Interviewer: How does a small protein cover a patch of greasy aromatic rings while accommodating the charged groups around it? That is the problem this site poses to our 75-residue minibinder. The target is Tail specific protease N-terminal domain-containing protein.

The target's sequence is: MNRTKLIHLFSVTLFFTVSFSSVYAQETKESGNDLLLKETIYKENKIKVLNFSLKEFDALFFEYFDKKSNPGLILTKEEYYKYTIKIAAFSDRLAALYPAEKEIAAANKKKWFAETYEDYLVYKASQKK

The starting binder is: QSPAEAIEAFMERHLSPSEQKLFRRLLRGEITAEEFVRIFKEEFGAERLRRFLYHASGDVLSDQTMVELFRALRQ

Here is the predicted structure of the unmutated complex.
Amino acid sequence: MNRTKLIHLFSVTLFFTVSFSSVYAQETKESGNDLLLKETIYKENKIKVLNFSLKEFDALFFEYFDKKSNPGLILTKEEYYKYTIKIAAFSDRLAALYPAEKEIAAANKKKWFAETYEDYLVYKASQKK
Amino acid sequence: QSPAEAIEAFMERHLSPSEQKLFRRLLRGEITAEEFVRIFKEEFGAERLRRFLYHASGDVLSDQTMVELFRALRQ
């Protein structure tokens, strides 16, 4: 954990000077591709999500779980992250509305942002049994 | 941590004792998602229910249960 955080912190600083180390590049390339997509989706949708009513968020969660629970439907990676990252972005609004829940909202944001398409596909495969 | 232990920890972290009592009825299948939402809204309010459902949306409830709860909330 601390070595990984130190490597990530150090690598952010060195990214402009060293380029791709073998360990950092392999792990970062896979998660970095998804990370770039997630960050793009976050930037494109943050303002919209911050302006969502609670009813608009109810619809987002309903659609996500409805599609996730449908064994005949597999979302694309982009579609999947459009759901999970919008849900993650909502955590910032919830923390602002309910300051007493700020730490819980931050933890949930981290969990939703960390969701991976690979884990989704594993879940979908088990769902079809 | 087992799934049951995770649910207990979630309840202790996020719910009052009276909210926990109602939620356990849902988990035991004693009431439907529609009944849970109706009773929870009446006793504790819709805003409180939305916050509860948001926090439960991680890994606490099945996807189908979440669909039913949000469907009921949206009506």
């Amino acid at each position: 954990m601390n070595r990984t955080k130190l490597i990530h912190l150090f690598s952010v600083t060195l990214f402009f000077t060293v380029s791709f180390s073998s360990v950092y590049a392999q792990e970062t390339k896979e998660s970095g591709n998804d990370l770039l997509l997630k960050e793009t989706i976050y930037k494109e949708n943050k303002i919209k999500v911050l302006n969502f009513s609670l009813k608009e968020f109810d619809a987002l969660f309903f659609e996500y779980f409805d599609k996730k629970s449908n064994p005949g439907l597999i979302l694309t990676k982009e579609e999947y992250y459009k759901y999970t990252i919008k849900i993650a972005a909502f955590s910032d609004r919830l923390a602002a509305l309910y300051p007493a829940e700020k730490e819980i909202a931050a933890a949930n944001k981290k969990k939703w942002f960390a969701e991976t398409y690979e884990d989704y596909l594993v879940y979908k495969a088990s769902q079809k049994k | 941590q087992s799934p049951a232990e995770a649910i207990e920890a979630f309840m202790e972290r996020h719910l009052s004792p009276s909210e926990q009592k109602l939620f356990r009825r849902l988990l035991r299948g004693e009431i439907t998602a529609e009944e849970f939402v109706r009773i929870f809204k009446e006793e504790f309010g819709a805003e409180r229910l939305r916050r509860f459902l948001y926090h439960a949306s991680g890994d606490v409830l099945s996807d189908q249960t979440m669909v039913e709860l949000f469907r009921a909330l949206r009506q």

Designer: The binder meets that patch mainly with its fourth and fifth helices. Every structure and binding outcome we discuss is a computed prediction, and none is measured.

Interviewer: The first mutant puts lysine in place of both Arg13, which grazes target Ile104, and Arg71, which rests on target Phe62. Does that leave binding intact?

Designer: Yes, predicted binding is essentially untouched. The lysines keep the same contacts, probably because they too are long and positive. The starting binder remains our baseline, the best design so far.

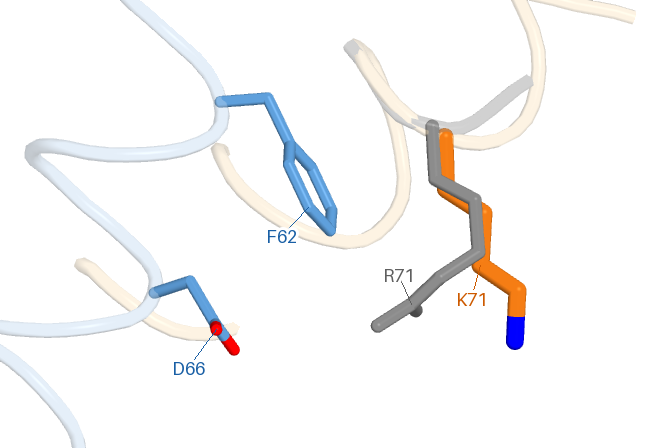
Lysine in place of binder Arg71 near target Phe62 and Asp66, with the old side chain gray, the new orange and target residues blue. In every panel, a dashed line is a polar contact in that particular model; the description keeps to bonds found in a majority of the models.

Interviewer: Take asparagine in place of Arg51 and tryptophan in place of Ser57. The arginine touches target Leu94 and Tyr98 and pairs with target Glu101; the serine, in a loop, touches target Phe65. Tell me plainly whether this helps or harms.

Designer: It harms predicted binding badly. No reliable bound arrangement emerges, so a lost salt bridge or a crowded loop is only a guess.

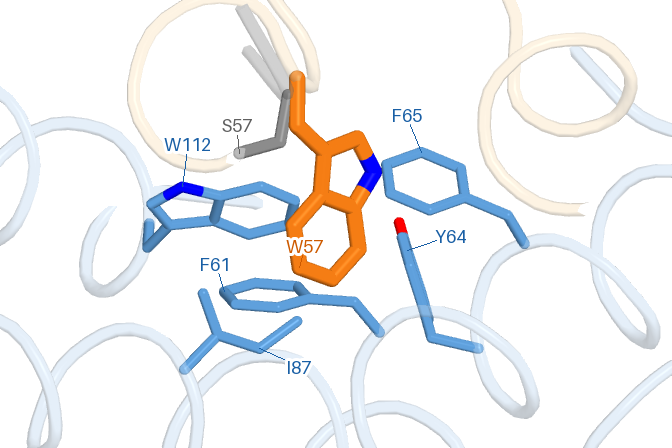
Tryptophan in place of binder Ser57, overlaid on the baseline's pose near target Phe61, Phe65 and Trp112.

Interviewer: In helix five, Asp63 touches target Phe65 and Ser69, forms a salt bridge with target Lys68 and hydrogen-bonds to target Tyr123. Binder Met66 also meets that phenylalanine. Does glutamine in place of Asp63, with valine in place of Met66, improve binding, or is it a liability?

Designer: It's a large predicted liability. Valine still reaches target Phe65, but glutamine only brushes target Lys68 and Tyr123. That looser fit may be responsible, though either substitution could contribute.

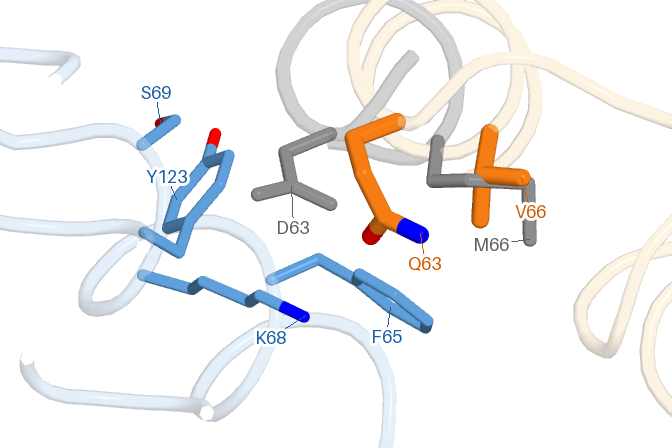
Glutamine and valine in place of binder Asp63 and Met66, near target Phe65, Lys68 and Tyr123.

Interviewer: Binder Val67 lies against target Phe62, Phe65 and Asp66, and binder Arg74 against target Asp58, Ala59 and Phe62. Does tyrosine in place of Val67, with aspartate in place of Arg74, make the binder stickier?

Designer: No, it's predicted to be less sticky. Tyrosine keeps valine's partners, but the aspartate sits close to target Asp58. Repulsion between the two negative charges is a plausible cause.

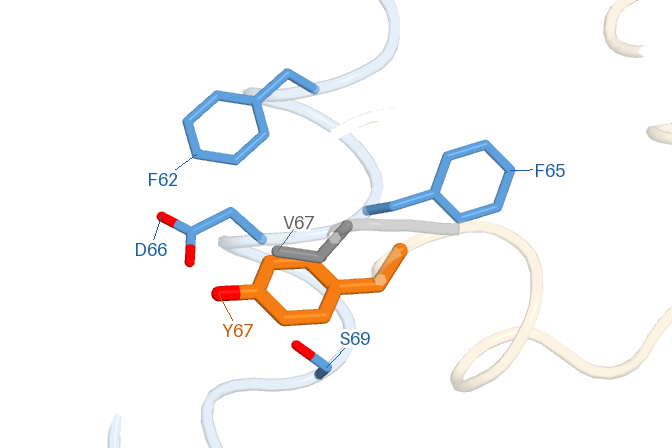
Tyrosine in place of binder Val67, near target Phe62, Phe65 and Asp66.

Interviewer: What about methionine in place of that same Arg74, with glutamine in place of Ala56, which has no consistent target contact? Is binding left intact?

Designer: Yes, and predicted binding improves greatly, so this mutant becomes the baseline. Methionine covers target Asp58, Ala59 and Phe62, while glutamine skims target Asn108. Binder Tyr54 gives up target Ser91 and Asn108 for contact with target Phe57 and a hydrogen bond to target Asp58, and binder His55 gains target Ala105. A flexible, nonpolar methionine may let the helices settle better, but the credit belongs to the pair.

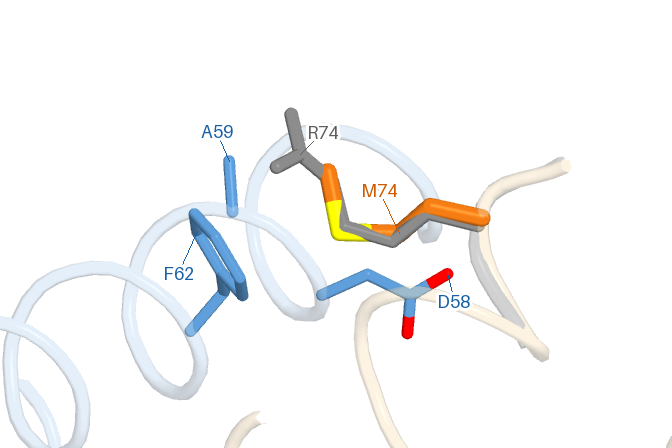
Methionine in place of binder Arg74 near target Asp58, Ala59 and Phe62, with the earlier binder overlaid on the mutant's pose.

Interviewer: Binder Arg50 touches target Leu54 and pairs with target Asp58. Binder His55 nestles against target Leu94, Ile104 and Ala105, hydrogen-bonding to target Glu101 and Asn108. Does tyrosine in place of each help or harm?

Designer: It harms modelled binding severely. Binder Tyr50 hydrogen-bonds to target Asp58 but cannot form a salt bridge. Binder Tyr55 keeps only target Glu101 and Ile104, suggesting that the larger ring fits histidine's niche poorly.

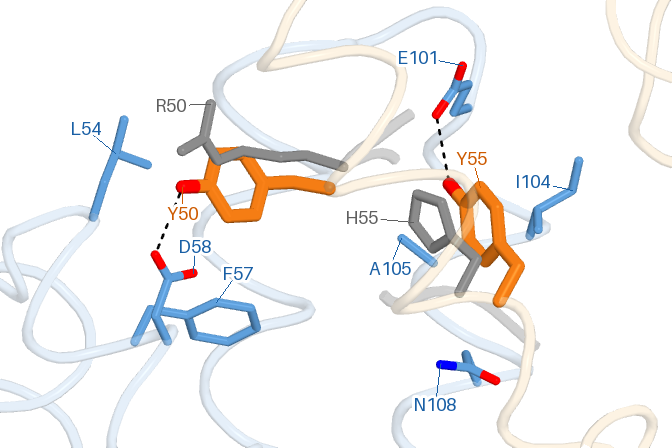
Tyrosines in place of binder Arg50 and His55, near target Asp58, Glu101, Ile104 and Asn108.

Interviewer: Consider serine in place of Asp63, still bonded to target Lys68 and Tyr123, and isoleucine in place of Val67, still against target Phe62, Phe65 and Asp66. Improvement or liability?

Designer: A serious liability in the prediction. Isoleucine preserves valine's contacts, whereas serine hardly reaches aspartate's former partners. It may be too small to hold this end of the helix against the target.

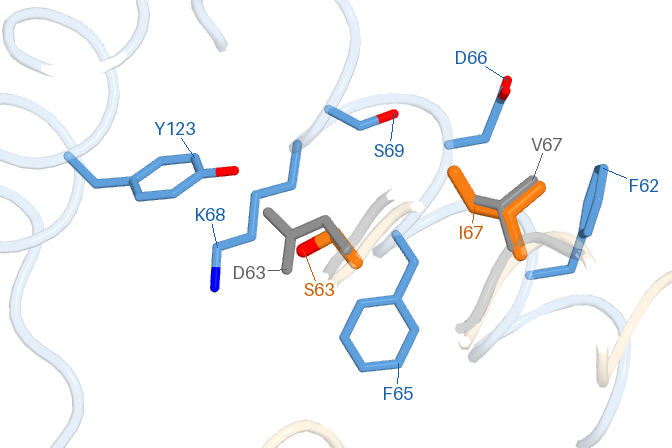
Serine and isoleucine in place of binder Asp63 and Val67, near target Phe62, Phe65, Lys68 and Tyr123.

Interviewer: Now put isoleucine in place of Gln56, which skims target Asn108, and phenylalanine in place of Met74, which covers target Asp58, Ala59 and Phe62. Is that stickier?

Designer: No, it's expected to be far less sticky. Isoleucine finds no lasting partner, and phenylalanine loses target Ala59. Perhaps a rigid ring follows this surface less well than methionine, although losing glutamine could matter too.

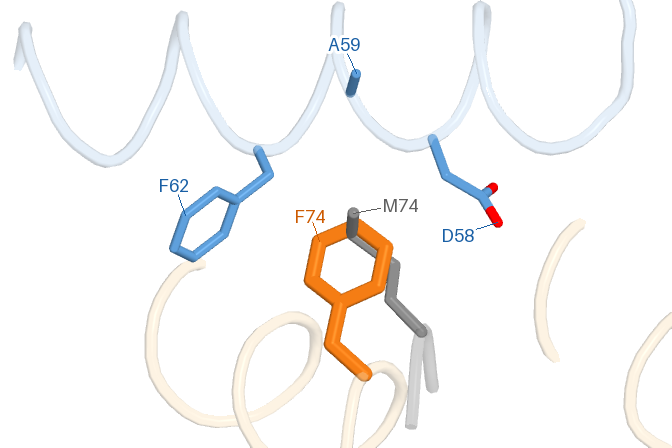
Phenylalanine in place of binder Met74, near target Asp58, Ala59 and Phe62.

Interviewer: Binder Tyr54 sits among target Phe57, Phe61, Phe90 and Leu94, while binder His55 bonds to target Glu101 and Asn108. Does binding survive arginine in place of Tyr54 and phenylalanine in place of His55?

Designer: No, predicted binding is greatly impaired, with no dependable placement on the target. I suspect both the charge introduced into a greasy pocket and the loss of histidine's hydrogen-bonding nitrogens.

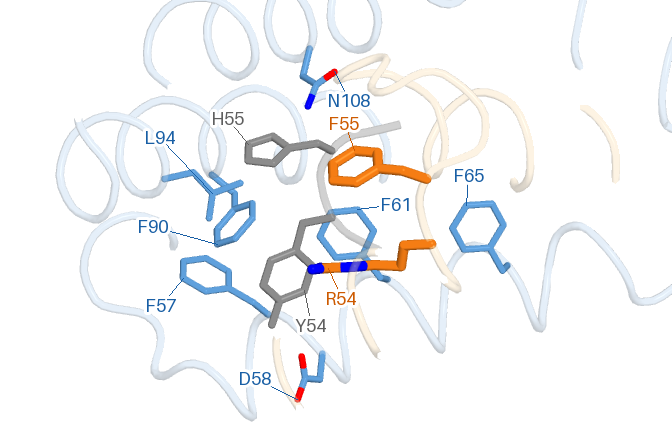
Arginine and phenylalanine in place of binder Tyr54 and His55, overlaid on the baseline's pose near target Phe57, Phe61, Phe90 and Asn108.

Interviewer: Next is proline in place of Arg50, the partner of target Leu54 and Asp58, with valine in place of Gln64, which grazes target Ser69. Plainly, does it help or harm?

Designer: It harms computed binding greatly. Valine grazes the same serine, but proline holds neither of arginine's partners. Lacking a backbone amide hydrogen, it may also disturb helix four.

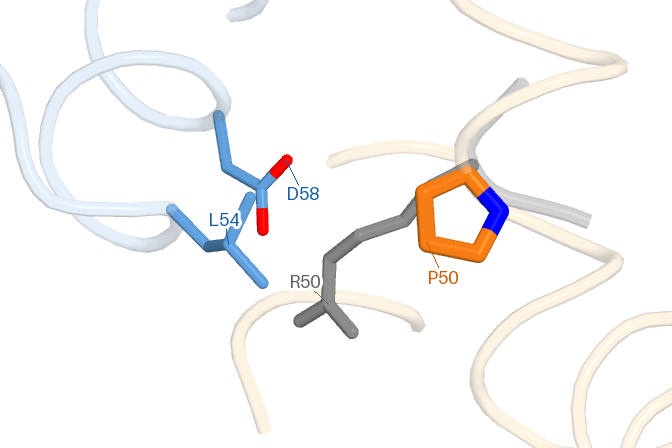
Proline in place of binder Arg50, near target Leu54 and Asp58.

Interviewer: Take proline in place of Asp63, the partner of target Lys68 and Tyr123, with lysine in place of Val67, beside target Phe62, Phe65 and Asp66. Does that improve binding, or is it a liability?

Designer: It improves predicted binding, and both substitutions join the baseline. Proline fits against target Lys68, Ser69 and Tyr123, so aspartate's salt bridge is dispensable in this combination. Lysine keeps valine's contacts and adds a salt bridge to target Asp66, while binder Gln64 gains a hydrogen bond to target Ser69. Proline probably suits a position near the start of a helix, and lysine offers a hydrocarbon stem for the rings and a charged tip for the acid. Their separate contributions are unknown.

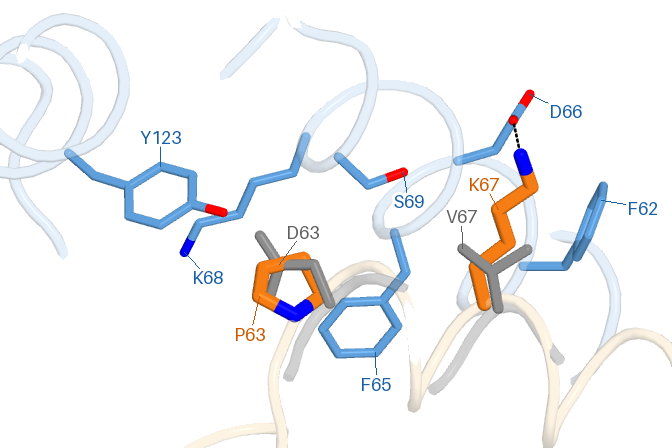
Proline and lysine in place of binder Asp63 and Val67, near target Asp66, Lys68, Ser69 and Tyr123.

Interviewer: Suppose we put tyrosine in place of that Lys67, and isoleucine in place of Tyr54, which occupies the aromatic pocket and hydrogen-bonds to target Asp58 and the backbone of target Leu54. Is the binder stickier?

Designer: No, it's predicted to be much less sticky, and its position becomes uncertain. Isoleucine cannot make those hydrogen bonds, nor tyrosine that salt bridge, so either loss might explain it.

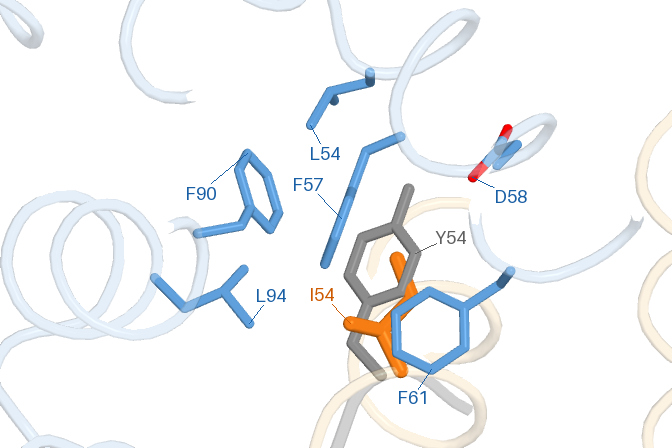
Isoleucine in place of binder Tyr54, overlaid on the baseline's pose near target Phe57, Asp58, Phe61 and Phe90.

Interviewer: Binder Glu47 touches and hydrogen-bonds to target Tyr98, and binder Pro63 meets target Lys68, Ser69 and Tyr123. Does tryptophan in place of Glu47, with leucine in place of Pro63, leave binding intact?

Designer: No, it sharply impairs modelled binding. Yet both keep their partners, tryptophan adding target Leu54 and Leu94, and leucine adding target Phe65. Binder Gln64 loses its bond to target Ser69, but otherwise the contacts don't explain the drop.

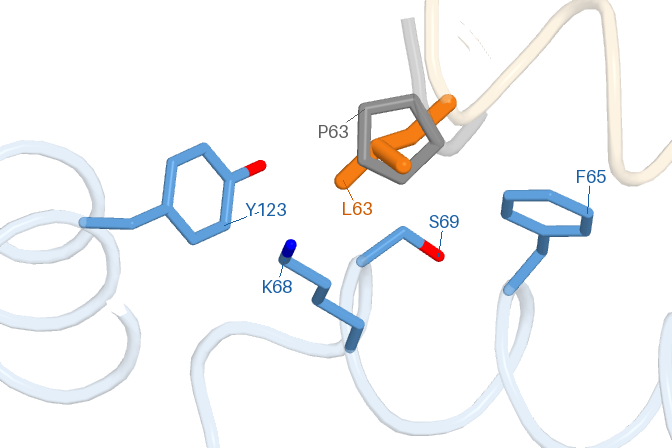
Leucine in place of binder Pro63, near target Phe65, Lys68, Ser69 and Tyr123.

Interviewer: How about aspartate in place of Glu47, on target Tyr98, and lysine in place of Arg71, on target Phe62? Does that help or harm?

Designer: Neither, really, according to the prediction, so the baseline stands. Both keep their charges and contacts, which suggests some tolerance for different side-chain lengths.

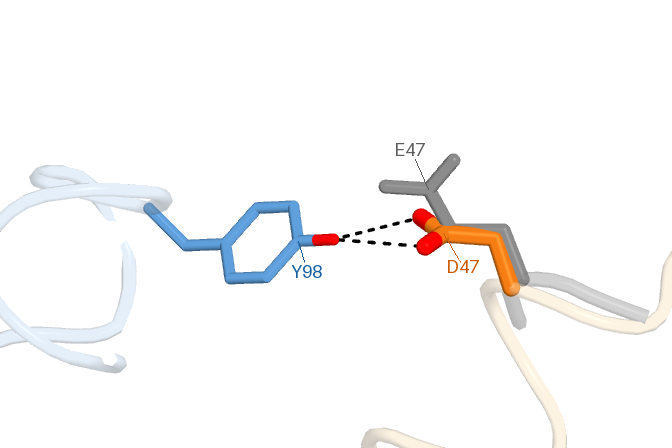
Aspartate in place of binder Glu47, near target Tyr98.

Interviewer: And lysine in place of Glu47, on that same tyrosine, with glutamate in place of Lys67, which pairs with target Asp66? Improvement or liability?

Designer: A major predicted liability, with no trustworthy bound structure. The new glutamate would plausibly repel target Asp66, but the two charge reversals cannot be separated.

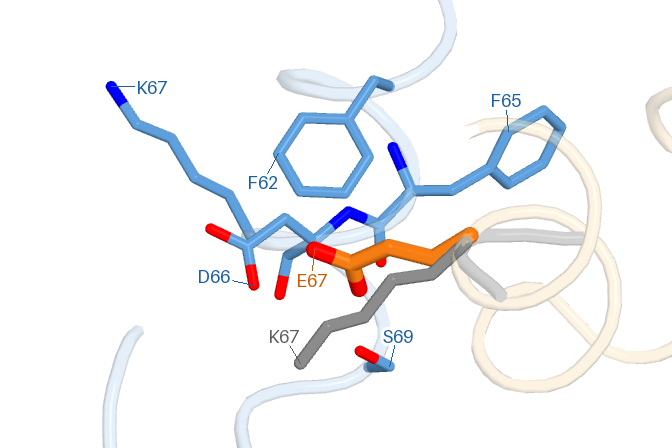
Glutamate in place of binder Lys67, overlaid on the baseline's pose near target Phe62, Phe65 and Asp66.

Interviewer: Binder Leu27, in helix two, has no regular target contact. Does valine in place of Leu27, with aspartate in place of Glu47 beside target Tyr98, make the binder stickier?

Designer: No, it's modelled as about equally sticky, and neither substitution is kept. Valine stays out of the interface and aspartate retains the hydrogen bond, so the target presumably meets much the same surface.

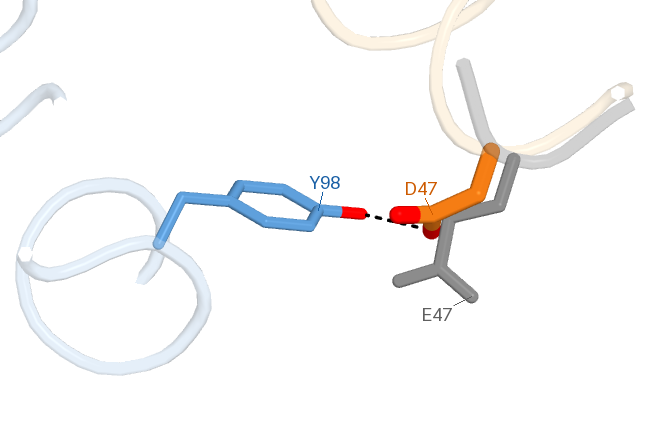
Aspartate in place of binder Glu47, beside target Tyr98.

Interviewer: Take lysine in place of His55, in its niche by target Leu94, Ala105 and Asn108, and asparagine in place of Lys67, across target Phe62, Phe65 and Asp66. Does binding stay intact?

Designer: No, predicted binding suffers heavily. Binder Lys55 forms a salt bridge with target Glu101 but loses target Leu94, Ala105 and the side-chain bond to target Asn108. Asparagine hydrogen-bonds to target Asp66 but gives up the charge pairing and target Phe62. The new salt bridge apparently cannot repay those losses.

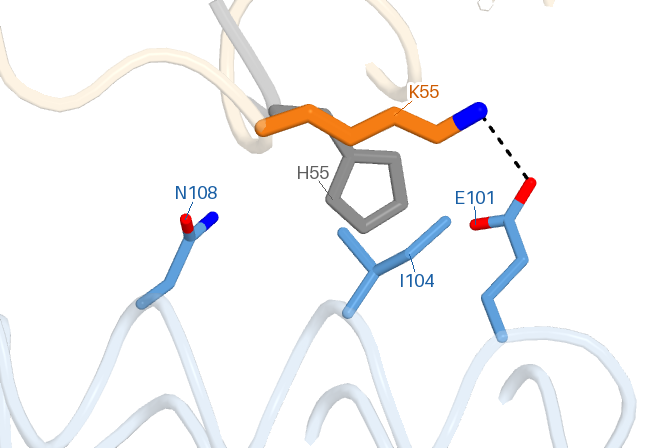
Lysine in place of binder His55 near target Glu101, Ile104 and Asn108, with the baseline overlaid on the mutant's pose.

Interviewer: Which design comes out best overall?

Designer: The one carrying Gln56, Pro63, Lys67 and Met74. It is predicted to bind far better than the starting binder, with a confidently modelled interface.

Its sequence is: QSPAEAIEAFMERHLSPSEQKLFRRLLRGEITAEEFVRIFKEEFGAERLRRFLYHQSGDVLSPQTMKELFRALMQ

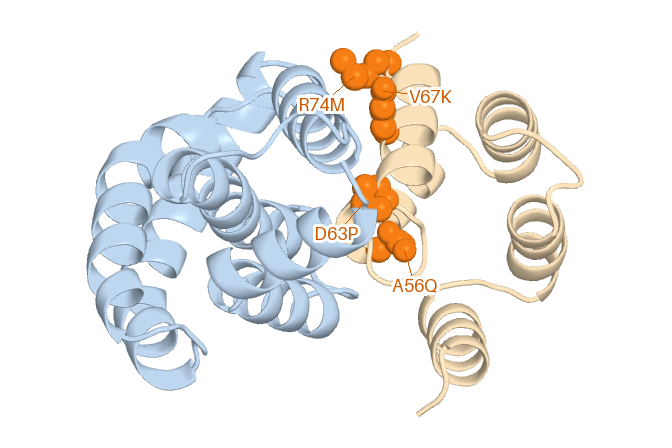
The whole final complex, with the target pale blue, the binder pale orange and side chains that differ from the start as orange spheres.

Interviewer: So what does this target want from a binder?

Designer: The substitutions come in pairs, so preferences at single positions are inferences. On binder helix four, the predictions favor Tyr54, with a ring for the target's phenylalanine pocket and a hydroxyl for target Asp58, beside a compact, hydrogen-bonding binder His55. Binder Arg50 and Arg51 supply positive charges for target Asp58 and Glu101, and either acid serves at binder position 47. In the loop, binder Asp59 pairs with target Lys111.

On helix five, they favor a snug proline at 63, a long positive side chain at 67 and flexible methionine at 74, with binder Met66 and Phe70 covering the target's rings. Position 71 accepts arginine or lysine.

They disfavor acids facing target Asp58 or Asp66, proline at binder position 50, and replacements that sacrifice the fit and hydrogen bonds of binder Tyr54 and His55. Extra bulk is no dependable gain: the favored side chains cover the greasy surface while also suiting the polar groups at its rim.